Engineer: The target is a MarR family DNA-binding transcriptional regulator from Alphaproteobacteria, possibly just one domain of it: MTAKMIFSEELWKVSRKMRTLFDARVRAEGLTLPRARALILLAKKDCVNQTELAEALEIEGPTLVPLLDGLERQGLIVRKPVDGDRRAKQVALTAAGQEQASHVNGLVKDFRSDVLKDVSEDDLKAAIRVFHAIARNMEAAC

The starting binder is a nanobody, numbered sequentially along the chain: QVQLVETGGGLVQPGGSLRLSCTASGFISRLFAKTWYRQAPGKQRELVAVIGYLFGYTNYTDSVRGRFTISRDNTKNMVYLQMNSLKPEDTAVYYCNVYLDDSWGQGTQVTVSS

This is the structural model for those sequences.
Amino acid sequence: MTAKMIFSEELWKVSRKMRTLFDARVRAEGLTLPRARALILLAKKDCVNQTELAEALEIEGPTLVPLLDGLERQGLIVRKPVDGDRRAKQVALTAAGQEQASHVNGLVKDFRSDVLKDVSEDDLKAAIRVFHAIARNMEAAC
Amino acid sequence: QVQLVETGGGLVQPGGSLRLSCTASGFISRLFAKTWYRQAPGKQRELVAVIGYLFGYTNYTDSVRGRFTISRDNTKNMVYLQMNSLKPEDTAVYYCNVYLDDSWGQGTQVTVSS
Repeated sequence: MTAKMIFSEELWKVSRKMRTLFDARVRAEGLTLPRARALILLAKKDCVNQTELAEALEIEGPTLVPLLDGLERQGLIVRKPVDGDRRAKQVALTAAGQEQASHVNGLVKDFRSDVLKDVSEDDLKAAIRVFHAIARNMEAAC
Repeated sequence: QVQLVETGGGLVQPGGSLRLSCTASGFISRLFAKTWYRQAPGKQRELVAVIGYLFGYTNYTDSVRGRFTISRDNTKNMVYLQMNSLKPEDTAVYYCNVYLDDSWGQGTQVTVSS
């Protein structure tokens, strides 16, 4: 009982703090967290249509449009019509976009190293098993 | 409850290629890192490849690095393992799972022989 109460509060607080700290590092690069995620995903594929990108980011199409507009305004992506499909546009990184994605990958790696410093492999695996159990319980409650 | 079904195995000559597929269902399959494992006859099951969700982290065991590629399609809730430059040592039953989960499907047999 006590451990479940403490865990619940601390998970919520730690998760928020981690997001806030990472967002601050991303903003120092002139990005937002959603833009950073988009860059990393685009860097793993040469070209993606907007529908695929929205799905990978878990956002709706209308939310994606301003995100892509911002990236294009920053010179980090280009959008091209796809021949034979007027409803789809291909999204690709520019050279500057590739460089920025590499920087963001470095930020993710550094952030992970900082916040998990001195955490044992066994503790990480135990926490992951707890996350899986929580997810199963949430699914059952729906 | 997560159900994972592996397909795409078969017999192939050394140097050949195969693409394995894993169909996942359930809430957990969308949240968590996916893995491919393999088990050769008489050996312990070993991790082959892992793919994360949020930032697309991938990692591979050394013996397949550069030859195998793990990928995922979230719209179809599928995970793939592209296996190139196959060697006899790659002969095994291949399993798809959520990282650290201990529930296993039937797997799909890959046999590499002349």

All structures and binding effects here are model predictions, not experimental findings.

The first mutant changes CDR1 phenylalanine 27 to tyrosine and isoleucine 28 to aspartate. Phe27 rests on the target's Ala135 and Glu139, with a backbone hydrogen bond to the latter, while Ile28 grazes the same helix. Does this leave predicted binding unchanged?

Analyst: No, predicted binding drops sharply, and the complex has no reliable pose. Aspartate near the target's Glu139 may be repelled, but the two mutations can't be judged separately.

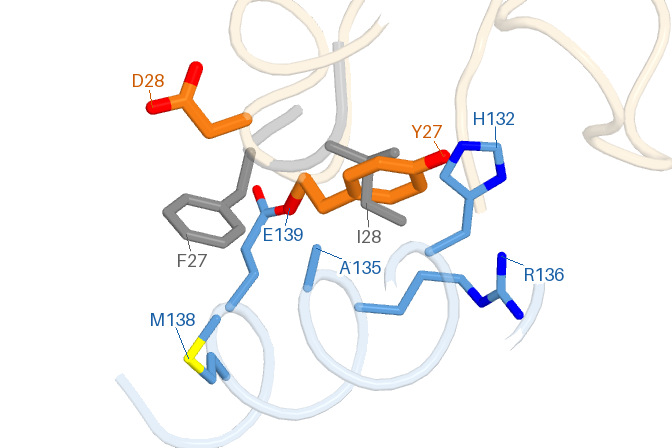
Phenylalanine 27 to tyrosine and isoleucine 28 to aspartate near the target's Ala135 and Glu139, with old side chains gray, new ones orange and target residues blue. These views use one predicted model apiece and draw its polar contacts as dashes; some don't hold up in repeat predictions, and the text doesn't count them.

Engineer: What's the predicted outcome of isoleucine 28 to leucine with CDR2 glycine 56 to leucine? Ile28 brushes the target's helix around Ala135, and Gly56 only just reaches its Lys44.

Analyst: An improvement, so this becomes the baseline. Leu28 settles on the target's Ala135, and Leu56 on its Leu41 and Lys44. The binder's Leu54 gains a backbone hydrogen bond to Arg37, though its Phe32 leaves Phe131. Both leucines plausibly bury more nonpolar surface, and either could account for the gain.

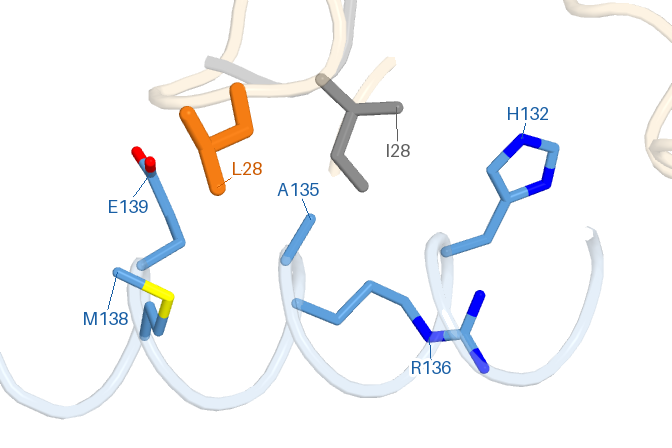
Isoleucine 28 to leucine beside the target's His132, Ala135 and Glu139.

Engineer: CDR2's Phe55 sits against the target's Phe22, Arg37, Ile40 and Val108, and CDR3's Tyr99 against its Ile128. Weaker or stronger in the model: phenylalanine 55 to isoleucine with tyrosine 99 to arginine?

Analyst: Much weaker, with no dependable pose predicted. Two rings disappear from hydrophobic contacts at once, and either loss could be responsible.

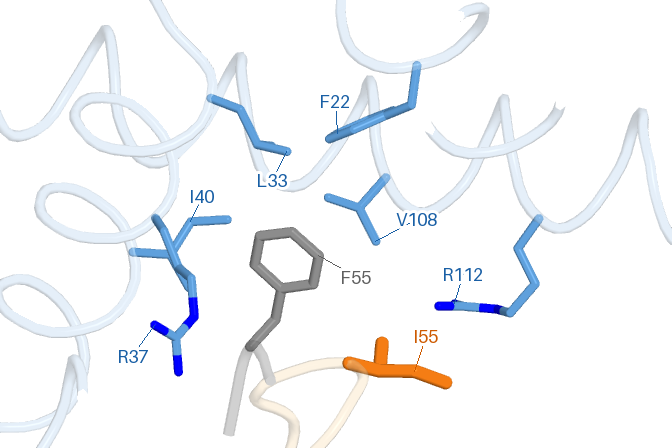
Phenylalanine 55 to isoleucine, laid onto the earlier design's pose, among the target's Phe22, Arg37, Ile40 and Val108.

Engineer: CDR1's Phe32 touches the target's His132 and Ala135, and Leu56 its Leu41 and Lys44. Where do phenylalanine 32 to leucine and leucine 56 to valine put predicted binding relative to the baseline?

Analyst: Behind it. Leu32 keeps only His132. Val56 retains Lys44 and adds a backbone hydrogen bond to it, but no longer reaches Leu41. Both smaller side chains probably cover less of the target.

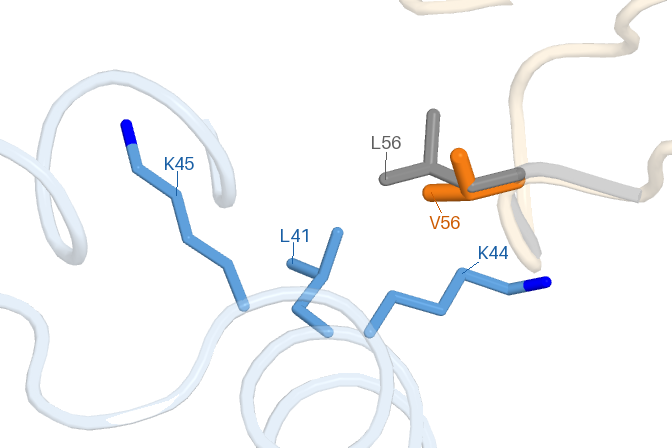
Leucine 56 to valine beside the target's Leu41, Lys44 and Lys45.

Engineer: Take phenylalanine 32 to tyrosine alone, again the ring on the target's His132 and Ala135. Is that predicted to be a stronger binder?

Analyst: Yes, and it is the new baseline. Tyr32 touches just His132. The binder's Gln1 gains a backbone hydrogen bond to Glu139 and its Thr75 meets Glu52, while its Leu28 and Tyr53 let go of Ala135 and Glu58. These shifting contacts don't explain why the hydroxyl helps.

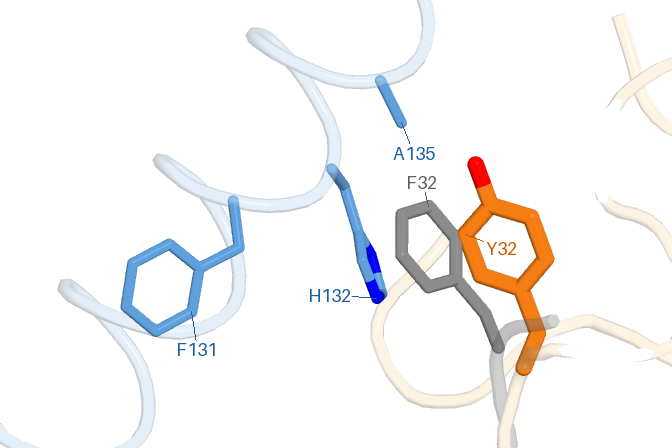
Phenylalanine 32 to tyrosine near the target's Phe131, His132 and Ala135.

Engineer: Now Tyr32 leans on the target's His132, and CDR2's Tyr53 skims its Arg37. Does tyrosine 32 to proline with tyrosine 53 to phenylalanine leave computed binding unchanged?

Analyst: No, it goes down. Pro32 makes no lasting contact, and the binder's Gln1, Phe27 and Thr75 each lose one. Phe53 meets the target's Glu58 and the binder's Asp101 forms a salt bridge with Arg136, apparently without compensating. Proline may distort CDR1, though its effect isn't isolated.

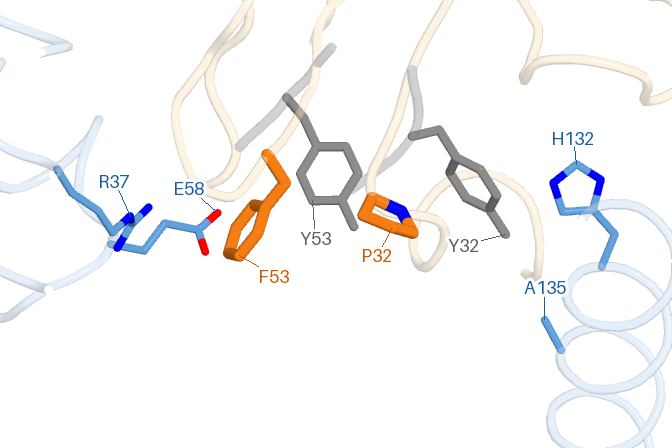
Tyrosine 32 to proline and tyrosine 53 to phenylalanine, with the target's Arg37, Glu58 and His132.

Engineer: What's the modelled outcome of phenylalanine 27 to proline with tyrosine 99 to phenylalanine? Phe27 currently spans the target's Met138, Glu139 and Cys142, and Tyr99 lies on its Ile128.

Analyst: A reduction in binding. Pro27 holds only Glu139, while Phe99 stays on Ile128. Lost coverage at position 27 is a plausible cause, but the missing hydroxyl at 99 may matter too.

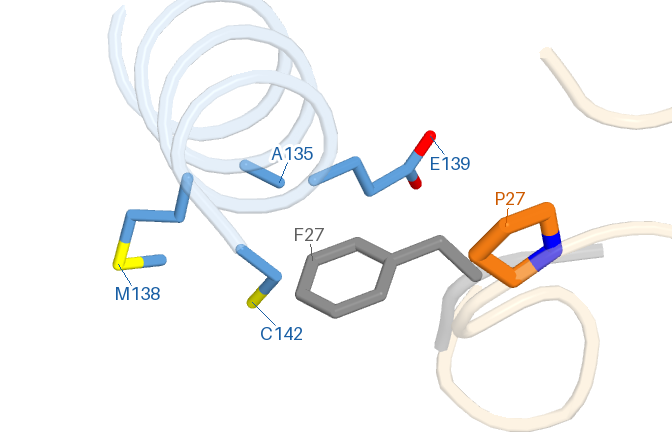
Phenylalanine 27 to proline beside the target's Met138, Glu139 and Cys142.

Engineer: CDR2's Gly52 has no consistent contact with the target. Is glycine 52 to serine predicted to bind more weakly or more strongly?

Analyst: Neither, so the baseline stays. Ser52 also remains off the target, which probably explains the tolerance. The binder's Tyr53 picks up a hydrogen bond to Glu58 and its Phe55 reaches Leu33, without a clear benefit.

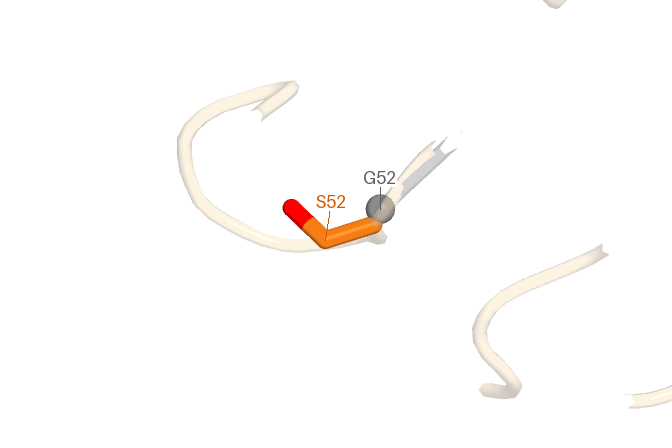
Glycine 52 to serine, with no target residue close enough to draw.

Engineer: Combine glycine 52 to serine with tyrosine 57 to aspartate, both CDR2 positions without a firm target contact. Where does that mutant stand against the baseline in predicted binding?

Analyst: Ahead, and both mutations carry forward. Asp57 forms salt bridges with the target's Lys44 and Arg112, and the binder's Phe55 adds a backbone hydrogen bond to Lys44. Ser52 still makes no steady contact and was neutral alone, so the gain likely comes from placing a negative charge between two positive ones.

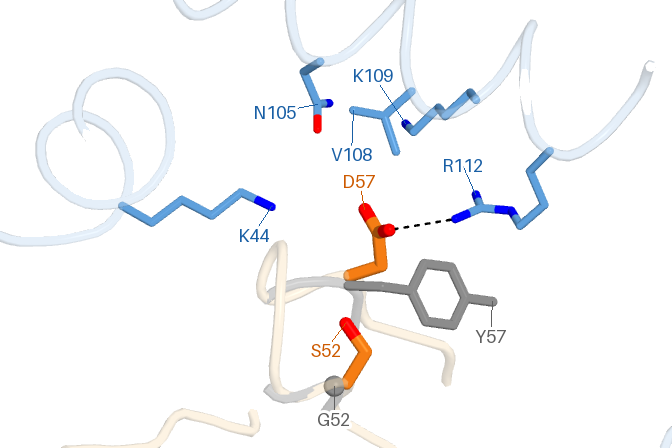
Tyrosine 57 to aspartate and glycine 52 to serine, with the target's Lys44, Val108 and Arg112.

Engineer: CDR1's Leu31 grazes the target's Glu58. Leu56 sits on its Leu41 and Lys44, now with a backbone hydrogen bond to the lysine. Does leucine 31 to glutamine with leucine 56 to phenylalanine give a stronger predicted binder?

Analyst: No, a weaker one. Gln31 hydrogen-bonds to Glu58, Phe56 keeps the leucine's contacts, and the binder's Leu100 reaches Arg129. Its Gln1 and Phe27 lose Glu139 and Met138, respectively, but the contacts offer no clear explanation.

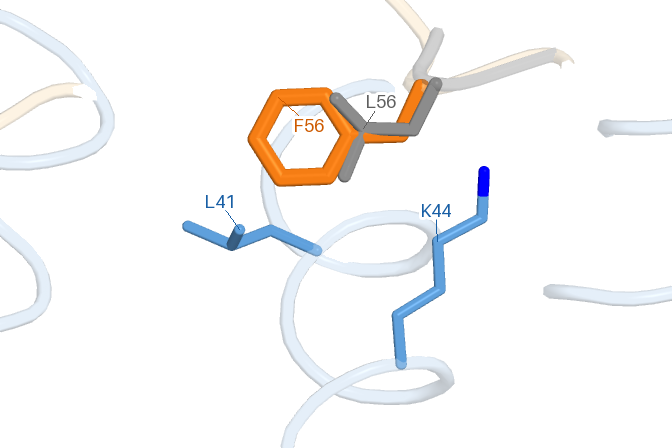
Leucine 56 to phenylalanine beside the target's Leu41 and Lys44.

Engineer: Does tyrosine 32 to arginine with tyrosine 99 to isoleucine leave predicted binding unchanged? Those rings cover the target's His132 and Ile128, respectively.

Analyst: No, it falls steeply, and no convincing pose emerges. The two target residues lie one turn apart on a helix, so removing both rings may strip the binder's hold there.

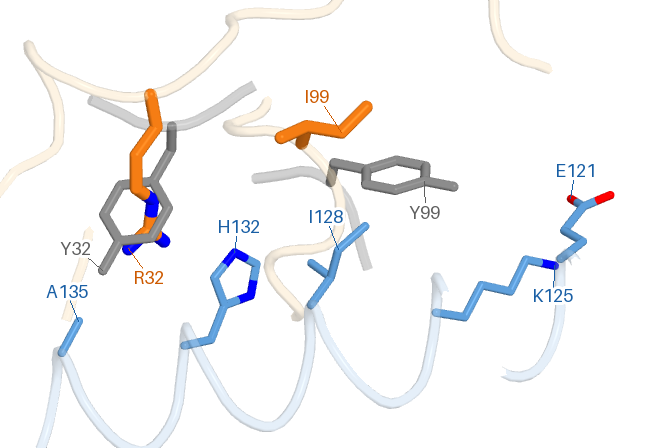
Tyrosine 32 to arginine and tyrosine 99 to isoleucine near the target's Ile128 and His132.

Engineer: Phe55 occupies the patch around the target's Phe22, Arg37, Ile40 and Val108, and CDR3's Val98 brushes its His132. What's the computed outcome of phenylalanine 55 to glutamate with valine 98 to serine?

Analyst: A large reduction in binding. Glu55 keeps the backbone hydrogen bond to Lys44 and forms a salt bridge with Arg112, but abandons the patch. Ser98 has no stable contact, CDR1's contacts shift, and the binder's Leu54 no longer lies against Arg37. A salt bridge seems a poor trade for hydrophobic burial here, although Ser98 may share the cost.

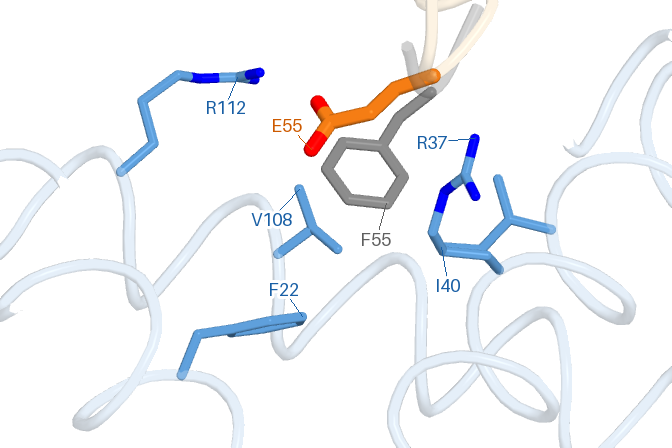
Phenylalanine 55 to glutamate among the target's Phe22, Ile40, Val108 and Arg112.

Engineer: Weaker or stronger in the model: phenylalanine 55 to leucine alone, on that same patch?

Analyst: Neither, and the baseline keeps Phe55. Leu55 gives up Phe22 and Arg37 but holds Ile40, Val108 and the backbone bond to Lys44, while nearby contacts with the target's Lys44 and Lys45 rearrange. Covering Ile40 and Val108 with a suitably shaped nonpolar side chain may matter more than having a ring.

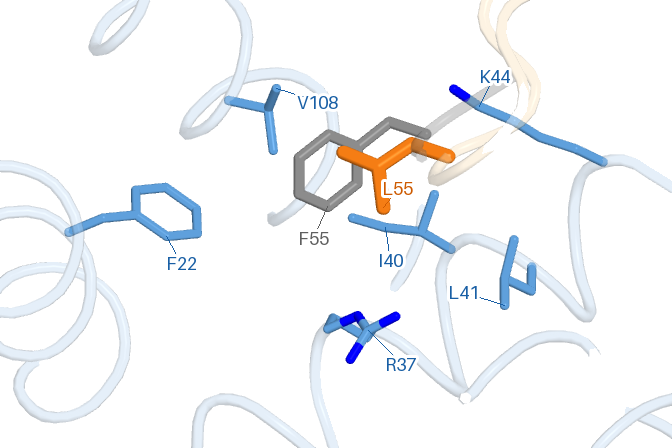
Phenylalanine 55 to leucine among the target's Phe22, Arg37, Ile40 and Val108.

Engineer: Return to the rings on the target's His132 and Ile128. Where do tyrosine 32 to phenylalanine and tyrosine 99 to asparagine leave predicted binding against the baseline?

Analyst: Far behind. Phe32 touches His132 and Ala135, but Asn99 only skims Ile128 and His132. CDR1's contacts shift, and the binder's Asp73 loses its salt bridge to Lys45. I suspect the small, polar asparagine covers Ile128 poorly, though phenylalanine at 32 also trailed tyrosine earlier.

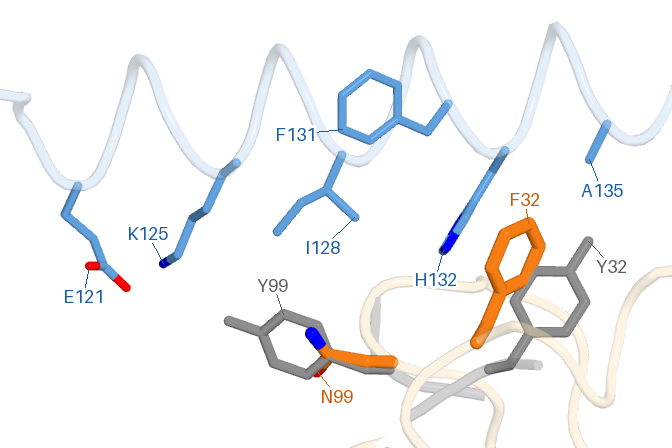
Tyrosine 32 to phenylalanine and tyrosine 99 to asparagine near the target's Ile128, His132 and Ala135.

Engineer: Is tyrosine 32 to phenylalanine with aspartate 57 to glutamine a stronger predicted binder? Tyr32 touches the target's His132, and Asp57 bridges its Lys44 and Arg112.

Analyst: No, it is predicted to bind about as well, so the baseline stands. Phe32 again adds Ala135. Gln57 hydrogen-bonds to Asn105 and Arg112 and rests on Val108, which may replace the salt bridges. Phe32 being tolerated here also points toward Asn99 as the previous mutant's main problem.

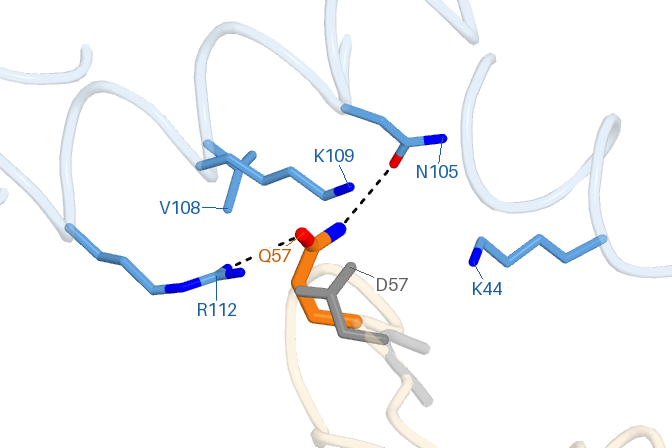
Aspartate 57 to glutamine near the target's Lys44, Asn105, Val108 and Arg112.

Engineer: CDR1's Arg30 lightly touches the target's Glu58, and Tyr32 sits on its His132. Does arginine 30 to leucine with tyrosine 32 to serine leave predicted binding unchanged?

Analyst: No, it goes down. Leu30 has no steady partner and Ser32 hardly reaches His132. The binder's Phe27 and Leu28 shift along that helix, and its Asp73 loses Lys45. Serine is probably too small to replace the ring, though losing arginine's charge near Glu58 could contribute.

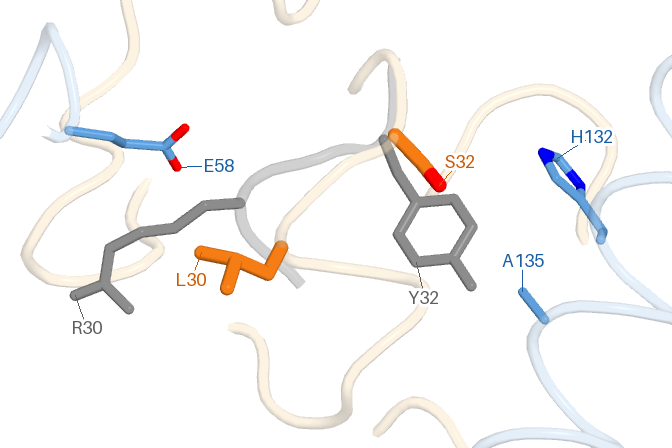
Arginine 30 to leucine and tyrosine 32 to serine, with the target's Glu58, His132 and Ala135.

Engineer: Which design comes out best overall?

Analyst: The one carrying isoleucine 28 to leucine, phenylalanine 32 to tyrosine, glycine 52 to serine, glycine 56 to leucine and tyrosine 57 to aspartate. It is predicted to bind far better than the start, with a confidently modelled interface: QVQLVETGGGLVQPGGSLRLSCTASGFLSRLYAKTWYRQAPGKQRELVAVISYLFLDTNYTDSVRGRFTISRDNTKNMVYLQMNSLKPEDTAVYYCNVYLDDSWGQGTQVTVSS

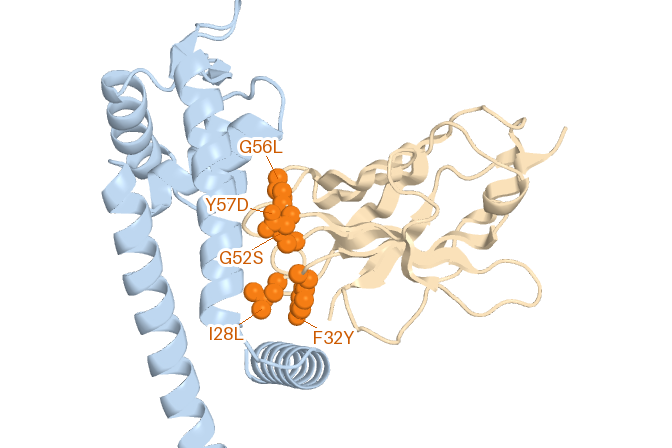
The whole final complex, with the target pale blue, the binder pale orange and side chains that differ from the start as orange spheres.

Engineer: What does this target want from a binder?

Analyst: The predictions favor a nonpolar CDR2 with a polar edge. That means phenylalanine or leucine at 55 over the target's Ile40 and Val108, leucine at 56 against its Leu41 and Lys44, and aspartate, or possibly glutamine, at 57 facing its Arg112. The binder's Leu54 holds Arg37, while its framework Asp73 pairs with Lys45 and Thr75 meets Glu52 and Glu55.

Along the target's last helix, they favor binder rings: Phe27 on Met138 and Glu139, tyrosine or perhaps phenylalanine at 32 on His132, and Tyr99, alongside Leu100, on Ile128. Every mutant replacing Tyr99 fares worse, though each carries a second mutation.

With the same caution about paired mutations, the predictions argue against proline at 27 or 32, acidic residues at 28 or 55, and small or charged replacements for the rings at 32 and 99. An extra hydrogen bond or salt bridge seems unlikely to repay lost hydrophobic contact.